# Side-chain replacements in a minibinder against a haloacid dehalogenase-like hydrolase

The target is a putative haloacid dehalogenase-like hydrolase from Alcanivoracaceae, or possibly one domain of it: MKSLQAVYFDLDGTLIDTAPDFYSVLNHLLAQHGRPAVSYAAVRANVSNGARALTELGFGLGPEDAAFDDYLNQLLDAYAGHLAVGTRLFEGMADTLNWLDQQGLPWGIVTNKPERFTLPVLEGLGLATRVGAVICPDHVRQRKPDPEGLLMAAGRDGVNPAACLYVGDHLRDIQAGKNAGMATAVAAFGYIDADDDPRGWQADHLLEQGDDLLPLLKTLTSESLA

The starting design is a 90-residue minibinder: DDDDDDDDDFRELIEIFREKFHFFKSPESFLNFAKNYLEYWFKKNGSPDDEKAKRFLEYIEEAKEEAKENGDDDFYDFLDLLLDLLKKRL

Folding the sequences together gives this model.
Amino acid sequence: MKSLQAVYFDLDGTLIDTAPDFYSVLNHLLAQHGRPAVSYAAVRANVSNGARALTELGFGLGPEDAAFDDYLNQLLDAYAGHLAVGTRLFEGMADTLNWLDQQGLPWGIVTNKPERFTLPVLEGLGLATRVGAVICPDHVRQRKPDPEGLLMAAGRDGVNPAACLYVGDHLRDIQAGKNAGMATAVAAFGYIDADDDPRGWQADHLLEQGDDLLPLLKTLTSESLA
Amino acid sequence: DDDDDDDDDFRELIEIFREKFHFFKSPESFLNFAKNYLEYWFKKNGSPDDEKAKRFLEYIEEAKEEAKENGDDDFYDFLDLLLDLLKKRL
């Protein structure tokens, strides 16, 4: 690979740990409806599967149930009122973003998280003025694993995808990165199902912990031998 | 959707480009996106033979005329650059 020119991140379960806020919001909503709380572990395992999966987890309903969309909308509204309260960058990510800024290397976000939640979370974390491209489902015709969003981000930053790294915690992220012609890294510390093995996703790199990313980036930006 | 209808596929590609144009600050940035997305699309759906390539160029020409009629000068200029790039490769 040529010298690294940009780094793109999935958001939830990769750059930021959103599980504490989803845990708080879902259980508060469940209590309002007289339903038992769900465990933190169960919520965490389902964050990357989205608000629909969290609604199924908490209410025991599927999309075919007439009440499903109402509960889903209640969850999304509650989350909109509770953004960036317990959400933090994963360990090592603050140092990594500071280093990228110091190197003048653009970094951005390509996420399946809707824009209306993404932008306020970035503002709440003090990242809104630092991030480059931010591509949400609102901006694409095709979501991951289609490479559209990644290619939009690279195009907006004027970088060749072959000199980019995409970091994500789900198979669709690795597939999207490969489809875009980017190098890929798995955030194995993210919200990966217990039954899944990210070593089988055929990513170029696997990060056991967030602190593994910065040393990798320093290797990918070294002058030689990519 | 008829997967064998190349005309519908080419129109959809041009519509994707029309929709995405507004997210870029320069024609060069958008051309980079378009080039890379076409490379992905042809990898997924097959590289065009000479006949299909000619047909695609014709659809780009039609979209240029539509952009001109609509007064969309920036999109017209992008399509002109894309057409020039593709003609050199074919």

Every structure and binding effect described here comes from computation, and none from measurement.

The site combines a helical face of the target (P147, E148, L151, M152, G155 and R156) with a neighbouring stretch from A133 to Q142 that is mostly loop. Greasy and charged side chains lie close together here. Throughout, residues numbered above 100 belong to the target, and lower numbers to the binder.

In the starting design, helix 1 of the binder meets R141 through I16 and E19, and M152 through K20 and F23. The loop residue F24 rests on M152, G155 and R156. Helix 2 lays F33, N36 and Y37 around L151, with Y40 against P147 and N179. Each design is made from, and compared with, the best one so far, called the incumbent.

## Design 1: D4→E, E19→F, A34→G

Together, these replacements increase predicted binding. Only position 19, in helix 1, has a steady hold on the target before or after. E19 forms a salt bridge with the target's R141, whereas F19 packs against both R141 and V140. An aromatic ring can lie along an arginine side chain while covering a valine, which may be worth more than an exposed ion pair.

Elsewhere, the binder's E12 gains a hydrogen bond to Q142, E15 meets R141 and Y37 meets D146, while K20 loses its hydrogen bond to the H139 backbone. F19 is the likeliest contributor, but it is not tested alone. All three replacements carry forward in the new incumbent.

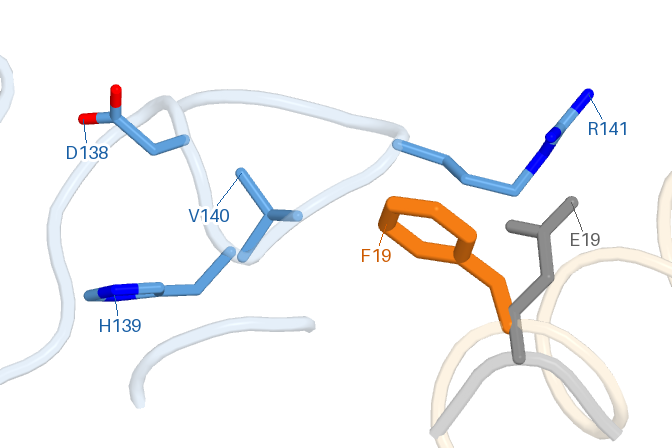
Position 19 of the binder, with the old glutamate in gray, the new phenylalanine in orange and target residues D138, H139, V140 and R141 in blue. Here and below, any dashes link polar atoms that lie close in one sampled model; some don't hold up in repeat predictions, and the text doesn't count them.

## Design 2: F23→R, N32→L

In this model, the pair appears to leave the binder worse at binding the target. F23, in helix 1, packs against the target's I135, M152 and R156. Arginine keeps M152 and finds H139 but gives up the other two, and a positive charge is plausibly a poor fit near R156. On helix 2, L32 reaches G155 and G158, where N32 has no steady contact in the incumbent, and F33 picks up E148. These additions do not rescue the design, and the incumbent stays.

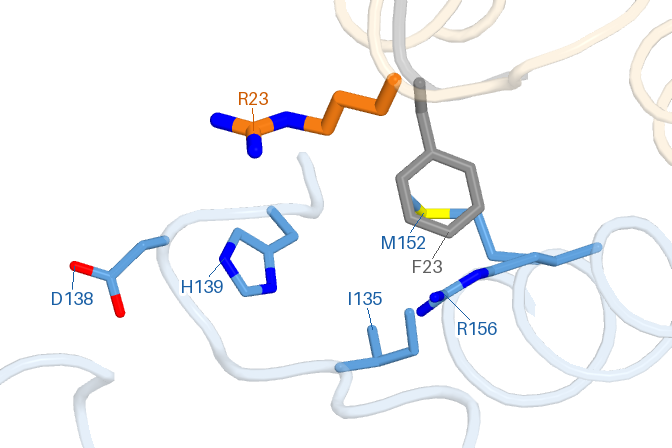
F23→R beside target residues I135, D138, H139, M152 and R156.

## Design 3: F19→M, F33→H

This mutant should bind far less avidly than the incumbent, by prediction. It cannot be placed reliably on the target, so only the old contacts can guide us. F19 covers the target's V140 and R141, and F33, on helix 2, covers L151 and M152. Methionine lacks the flat ring and histidine is more polar, so either could weaken its patch. Neither is kept.

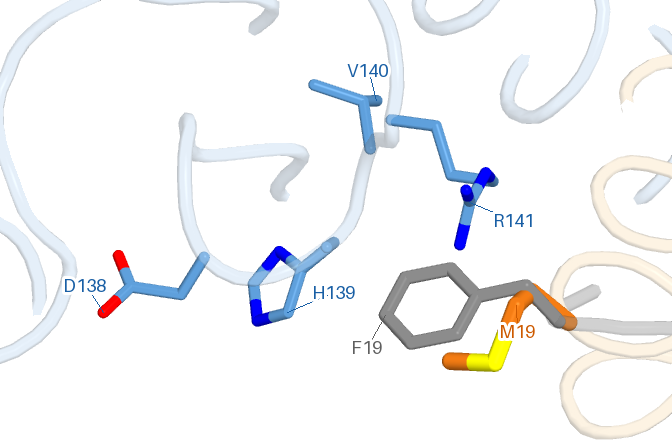
F19→M near target residues D138 to R141, with the variant laid onto the earlier design's pose.

## Design 4: F19→W, F23→Y, Y40→V

For this variant, we'd expect much weaker binding than the incumbent's, and no trustworthy pose emerges. Tryptophan enlarges the ring that lies on the target's V140 and R141, tyrosine brings a hydroxyl toward I135 and M152, and valine may be too short to reach P147 and N179 as Y40 does. Any of these could be responsible, and all are dropped.

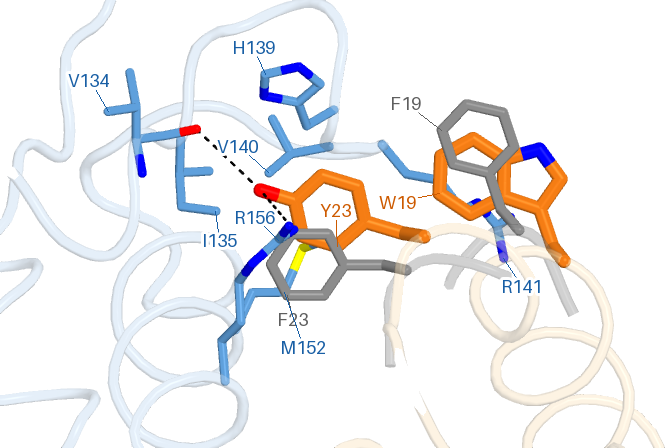
F23→Y and F19→W among target residues including I135, V140, R141 and M152.

## Design 5: F23→W, F24→D

This variant's predicted binding outperforms the incumbent's. W23 keeps the phenylalanine's contacts with the target's I135, M152 and R156 and extends to A133 and H139. The larger indole seems well suited to spanning this broad, partly hydrophobic patch. In the adjoining loop, D24 gives up the packing of F24 on M152 and G155 and only grazes R156, though its negative charge may be comfortable there.

The binder's N32 now packs on G155 and hydrogen-bonds to its backbone, and I16 reaches Q142. K20 loses its packing and salt bridge with E148. The wider reach of W23 is an attractive explanation, but the two replacements cannot be separated. Both carry forward in the new incumbent.

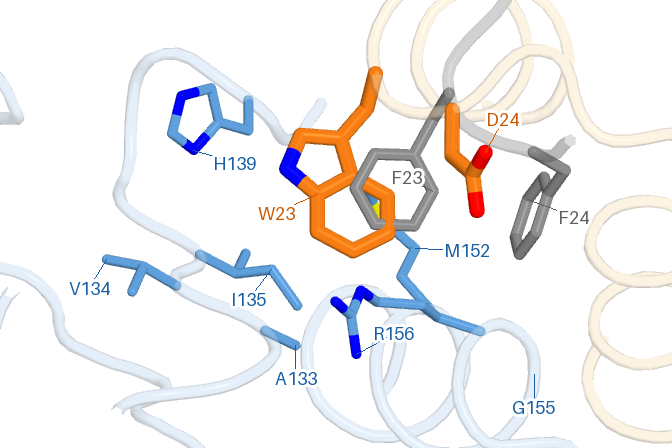
F23→W and F24→D with target residues including A133, I135, H139, M152, G155 and R156.

## Design 6: I16→V, S29→M, N32→D

These replacements bring a large decrease in predicted binding. In helix 1, the shorter V16 keeps the target's R141 and E148 but loses Q142. In helix 2, S29 and N32 hydrogen-bond to the backbone of R156 and G155 respectively, and both bonds disappear: M29 merely brushes those residues, and D32 makes no lasting contact. Neither new side chain can ordinarily donate a hydrogen bond to a backbone carbonyl, which may explain the loss. W23 also slips off A133. The incumbent stands.

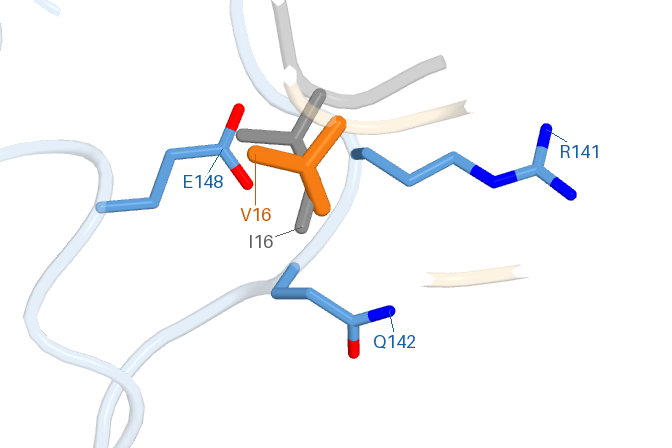
I16→V beside target residues R141, Q142 and E148.

## Design 7: H22→P, D24→F

In this model, the binder appears far worse at binding the target. F24 recovers its packing on the target's M152, G155 and R156, and K20 gains contacts with H139, V140 and E148. However, E12 and E15 lose their packing on R141, and I16 loses Q142.

Position 22 has no steady target contact in either form, but proline lacks a backbone NH and could distort helix 1. With proline present, this design cannot tell us whether D24 is better than F24. Both replacements are discarded.

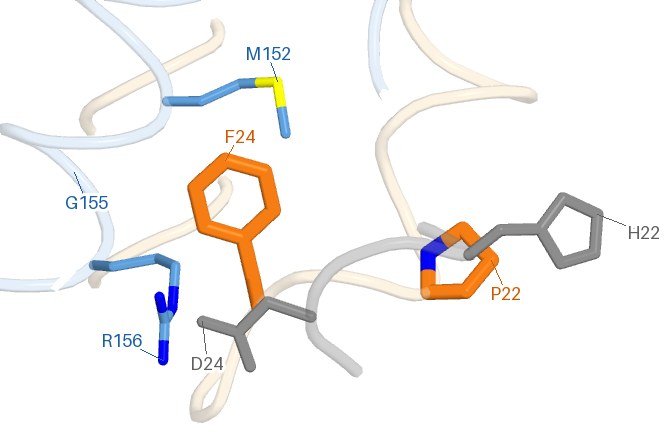
D24→F and H22→P, shown with target residues M152, G155 and R156.

## Design 8: W23→R, S29→G

The mutant is predicted to bind much less avidly than the incumbent. R23 packs on the target's H139 and hydrogen-bonds to it, but abandons A133, I135, M152 and R156. One polar bond seems poor compensation for so much ring surface. G29 also loses the serine's hydrogen bond to the R156 backbone, and E12 stops packing on R141. The incumbent is unchanged.

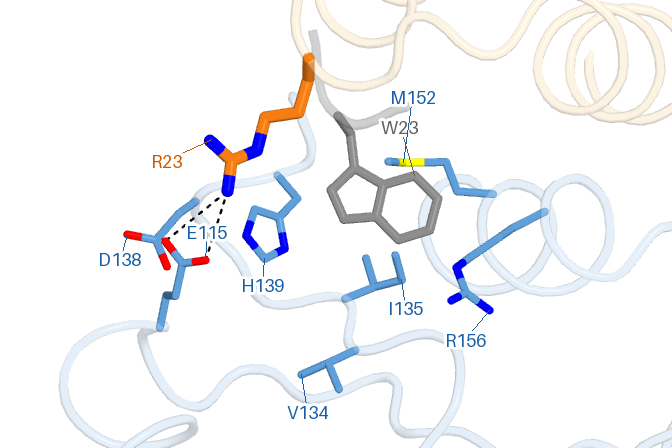
W23→R amid target residues including I135, H139, M152 and R156.

## Design 9: W23→R, N32→L

Here we'd expect binding to be far weaker than the incumbent's. Of the tryptophan's partners on the target, R23 retains only H139. L32 packs on G155 and G158 but cannot make the asparagine's hydrogen bond, and I16 loses Q142. These are the same new residues as in design 2; the steeper fall may reflect a stronger incumbent with more to lose. Neither is adopted.

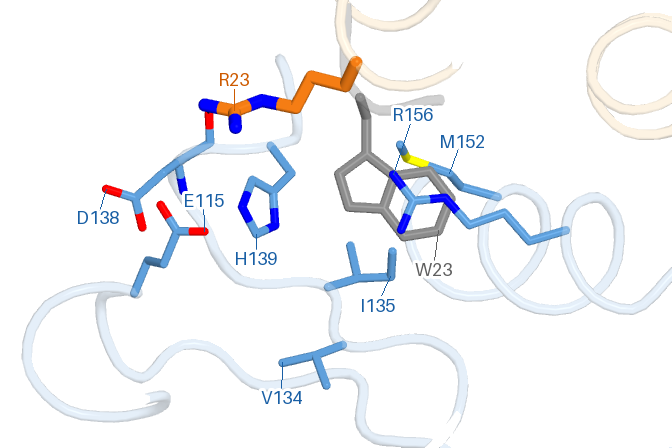
W23→R with nearby target residues including V134, I135, H139 and M152.

## Design 10: F33→L, N36→D, K44→N

Predicted binding underperforms the incumbent's by a wide margin, with no dependable pose. All three positions lie on helix 2. Leucine offers less surface than F33 to the target's E148, L151 and M152, and aspartate would put a charge where N36 rests on the nonpolar L151 and P161. K44 only skims D146, so its replacement is a less obvious suspect. None carries forward.

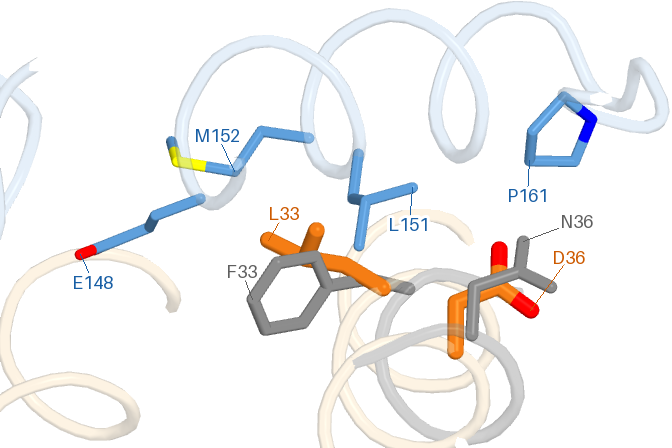
F33→L and N36→D near target residues E148, L151, M152 and P161, with the variant laid onto the earlier design's pose.

## Design 11: F10→L, W23→R, N32→L

The computed change is a large decrease in binding. R23 leaves the tryptophan's patch entirely and forms a salt bridge with the target's E115. L32 again trades the G155 hydrogen bond for packing on G155 and G158, and E12 loses its packing on R141. Position 10, in helix 1, has no steady target contact either way, so the contacts do not reveal its role. The incumbent remains.

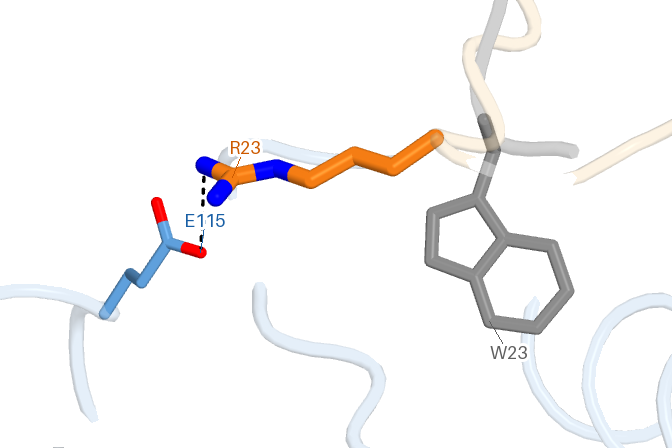
W23→R and target residue E115, with the old binder laid onto the new pose.

## Design 12: D8→K, K20→A, W23→R

In this model, the trio appears to leave the binder much worse at binding. R23 again holds only the target's H139, by packing and a hydrogen bond. A20 scarcely reaches M152, which the long lysine packs against, so M152 loses cover from both positions. Position 8 makes no steady contact in either form. D24 gains a salt bridge to R156 and S29 packs there too, yet these gains are apparently insufficient. All three replacements are set aside.

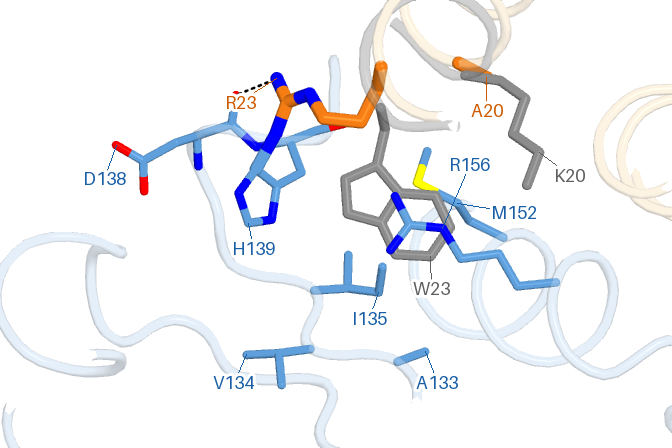
W23→R and K20→A with target residues including A133, I135, H139, M152 and R156.

## Design 13: K20→A, D24→T, Y40→R

By prediction, this mutant should bind far less avidly than the incumbent, and its placement is uncertain. Alanine shortens the side chain that rests on the target's M152, and threonine removes a negative charge near R156. Arginine replaces the Y40 ring on P147 and N179; since aromatic rings stack well on proline, that could be costly. The incumbent is retained.

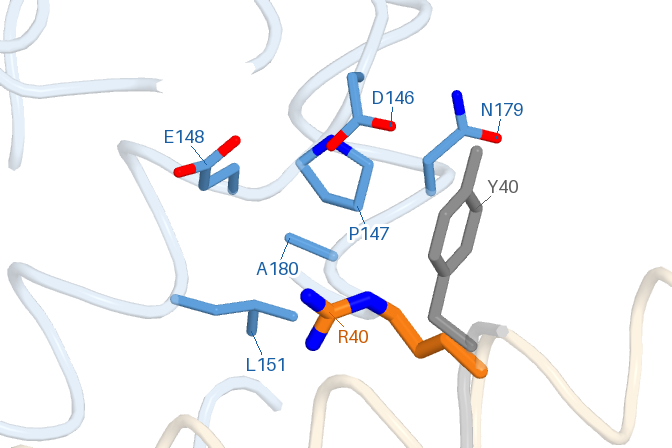
Y40→R near target residues including P147 and N179, with the variant laid onto the earlier design's pose.

## Design 14: E12→S, F19→W, F33→R

For this variant, we'd expect binding to be much weaker, again without a reliable pose. In the incumbent, E12 of helix 1 forms a salt bridge with the target's R141 and a hydrogen bond with Q142; serine is short and uncharged. Tryptophan may crowd the place where F19 meets H139, V140 and R141, while R33 would bring a charge against L151 and M152. The blame cannot be apportioned, and none is kept.

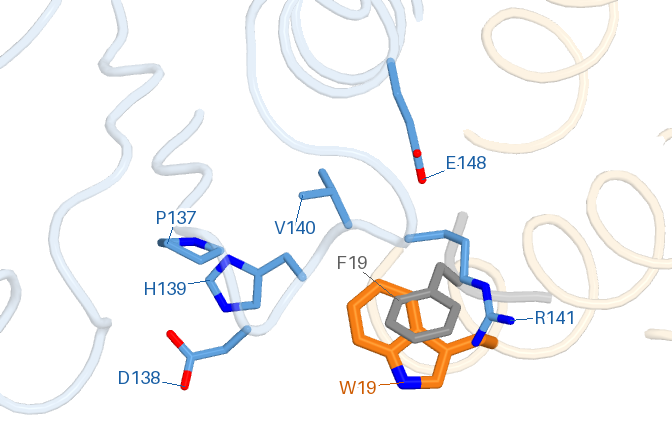
F19→W near target residues including H139, V140 and R141, with the variant laid onto the earlier design's pose.

## Design 15: E12→D, Y40→W, K44→L

This variant's modelled binding falls far short of the incumbent's, and it finds no convincing pose. D12 keeps the charge but may be too short to engage the target's R141 and Q142. W40 remains aromatic but may not fit against P147 and N179, and L44 removes a positive charge near D146. The incumbent stays.

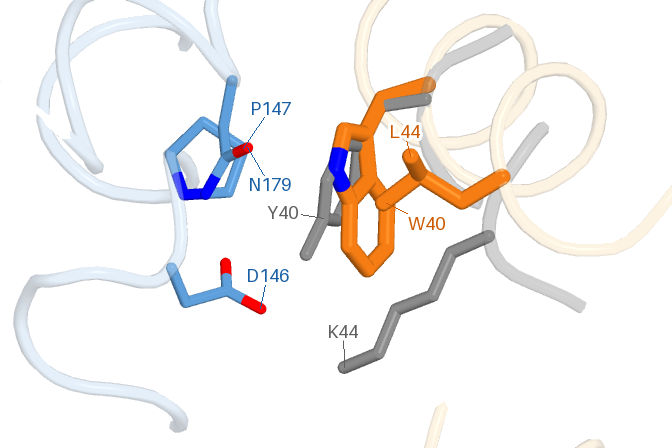
Y40→W and K44→L near target residues D146, P147 and N179, with the variant laid onto the earlier design's pose.

## The overall best design

The best is design 5, which carries D4→E, E19→F, F23→W, F24→D and A34→G: DDDEDDDDDFRELIEIFRFKFHWDKSPESFLNFGKNYLEYWFKKNGSPDDEKAKRFLEYIEEAKEEAKENGDDDFYDFLDLLLDLLKKRL

Its interface is modelled with confidence, and its predicted binding is far better than the starting design's.

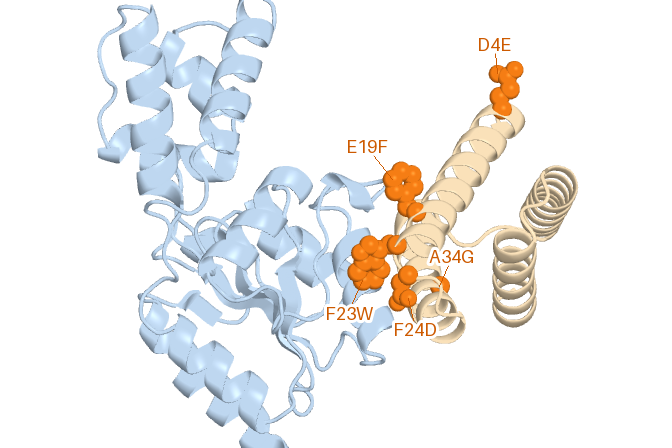
The final complex, with the target in pale blue, the binder in pale orange and side chains that differ from the start as orange spheres.

## What this target wants from a binder

Because every design changes several residues at once, these preferences are inferences. The predictions favor aromatic cover at four binder positions: tryptophan at 23 across the target's A133, I135, H139, M152 and R156; phenylalanine at 19 on V140 and R141; phenylalanine at 33 on L151 and M152; and tyrosine at 40 on P147 and N179. A bigger ring is no general recipe, since the designs with tryptophan at 19 or 40 fare badly.

Around these rings, the predictions favor a glutamate at 12 that reaches R141 and Q142, and small hydrogen-bond donors at 29 and 32 for the backbone of R156 and G155. I16, K20, N36 and Y37 complete the packing.

They disfavor arginine at 23, which loses with every accompanying replacement tried, even when it finds a new polar partner. They also suggest avoiding charge against L151, shortened side chains at 12, 16 and 20, and proline in helix 1.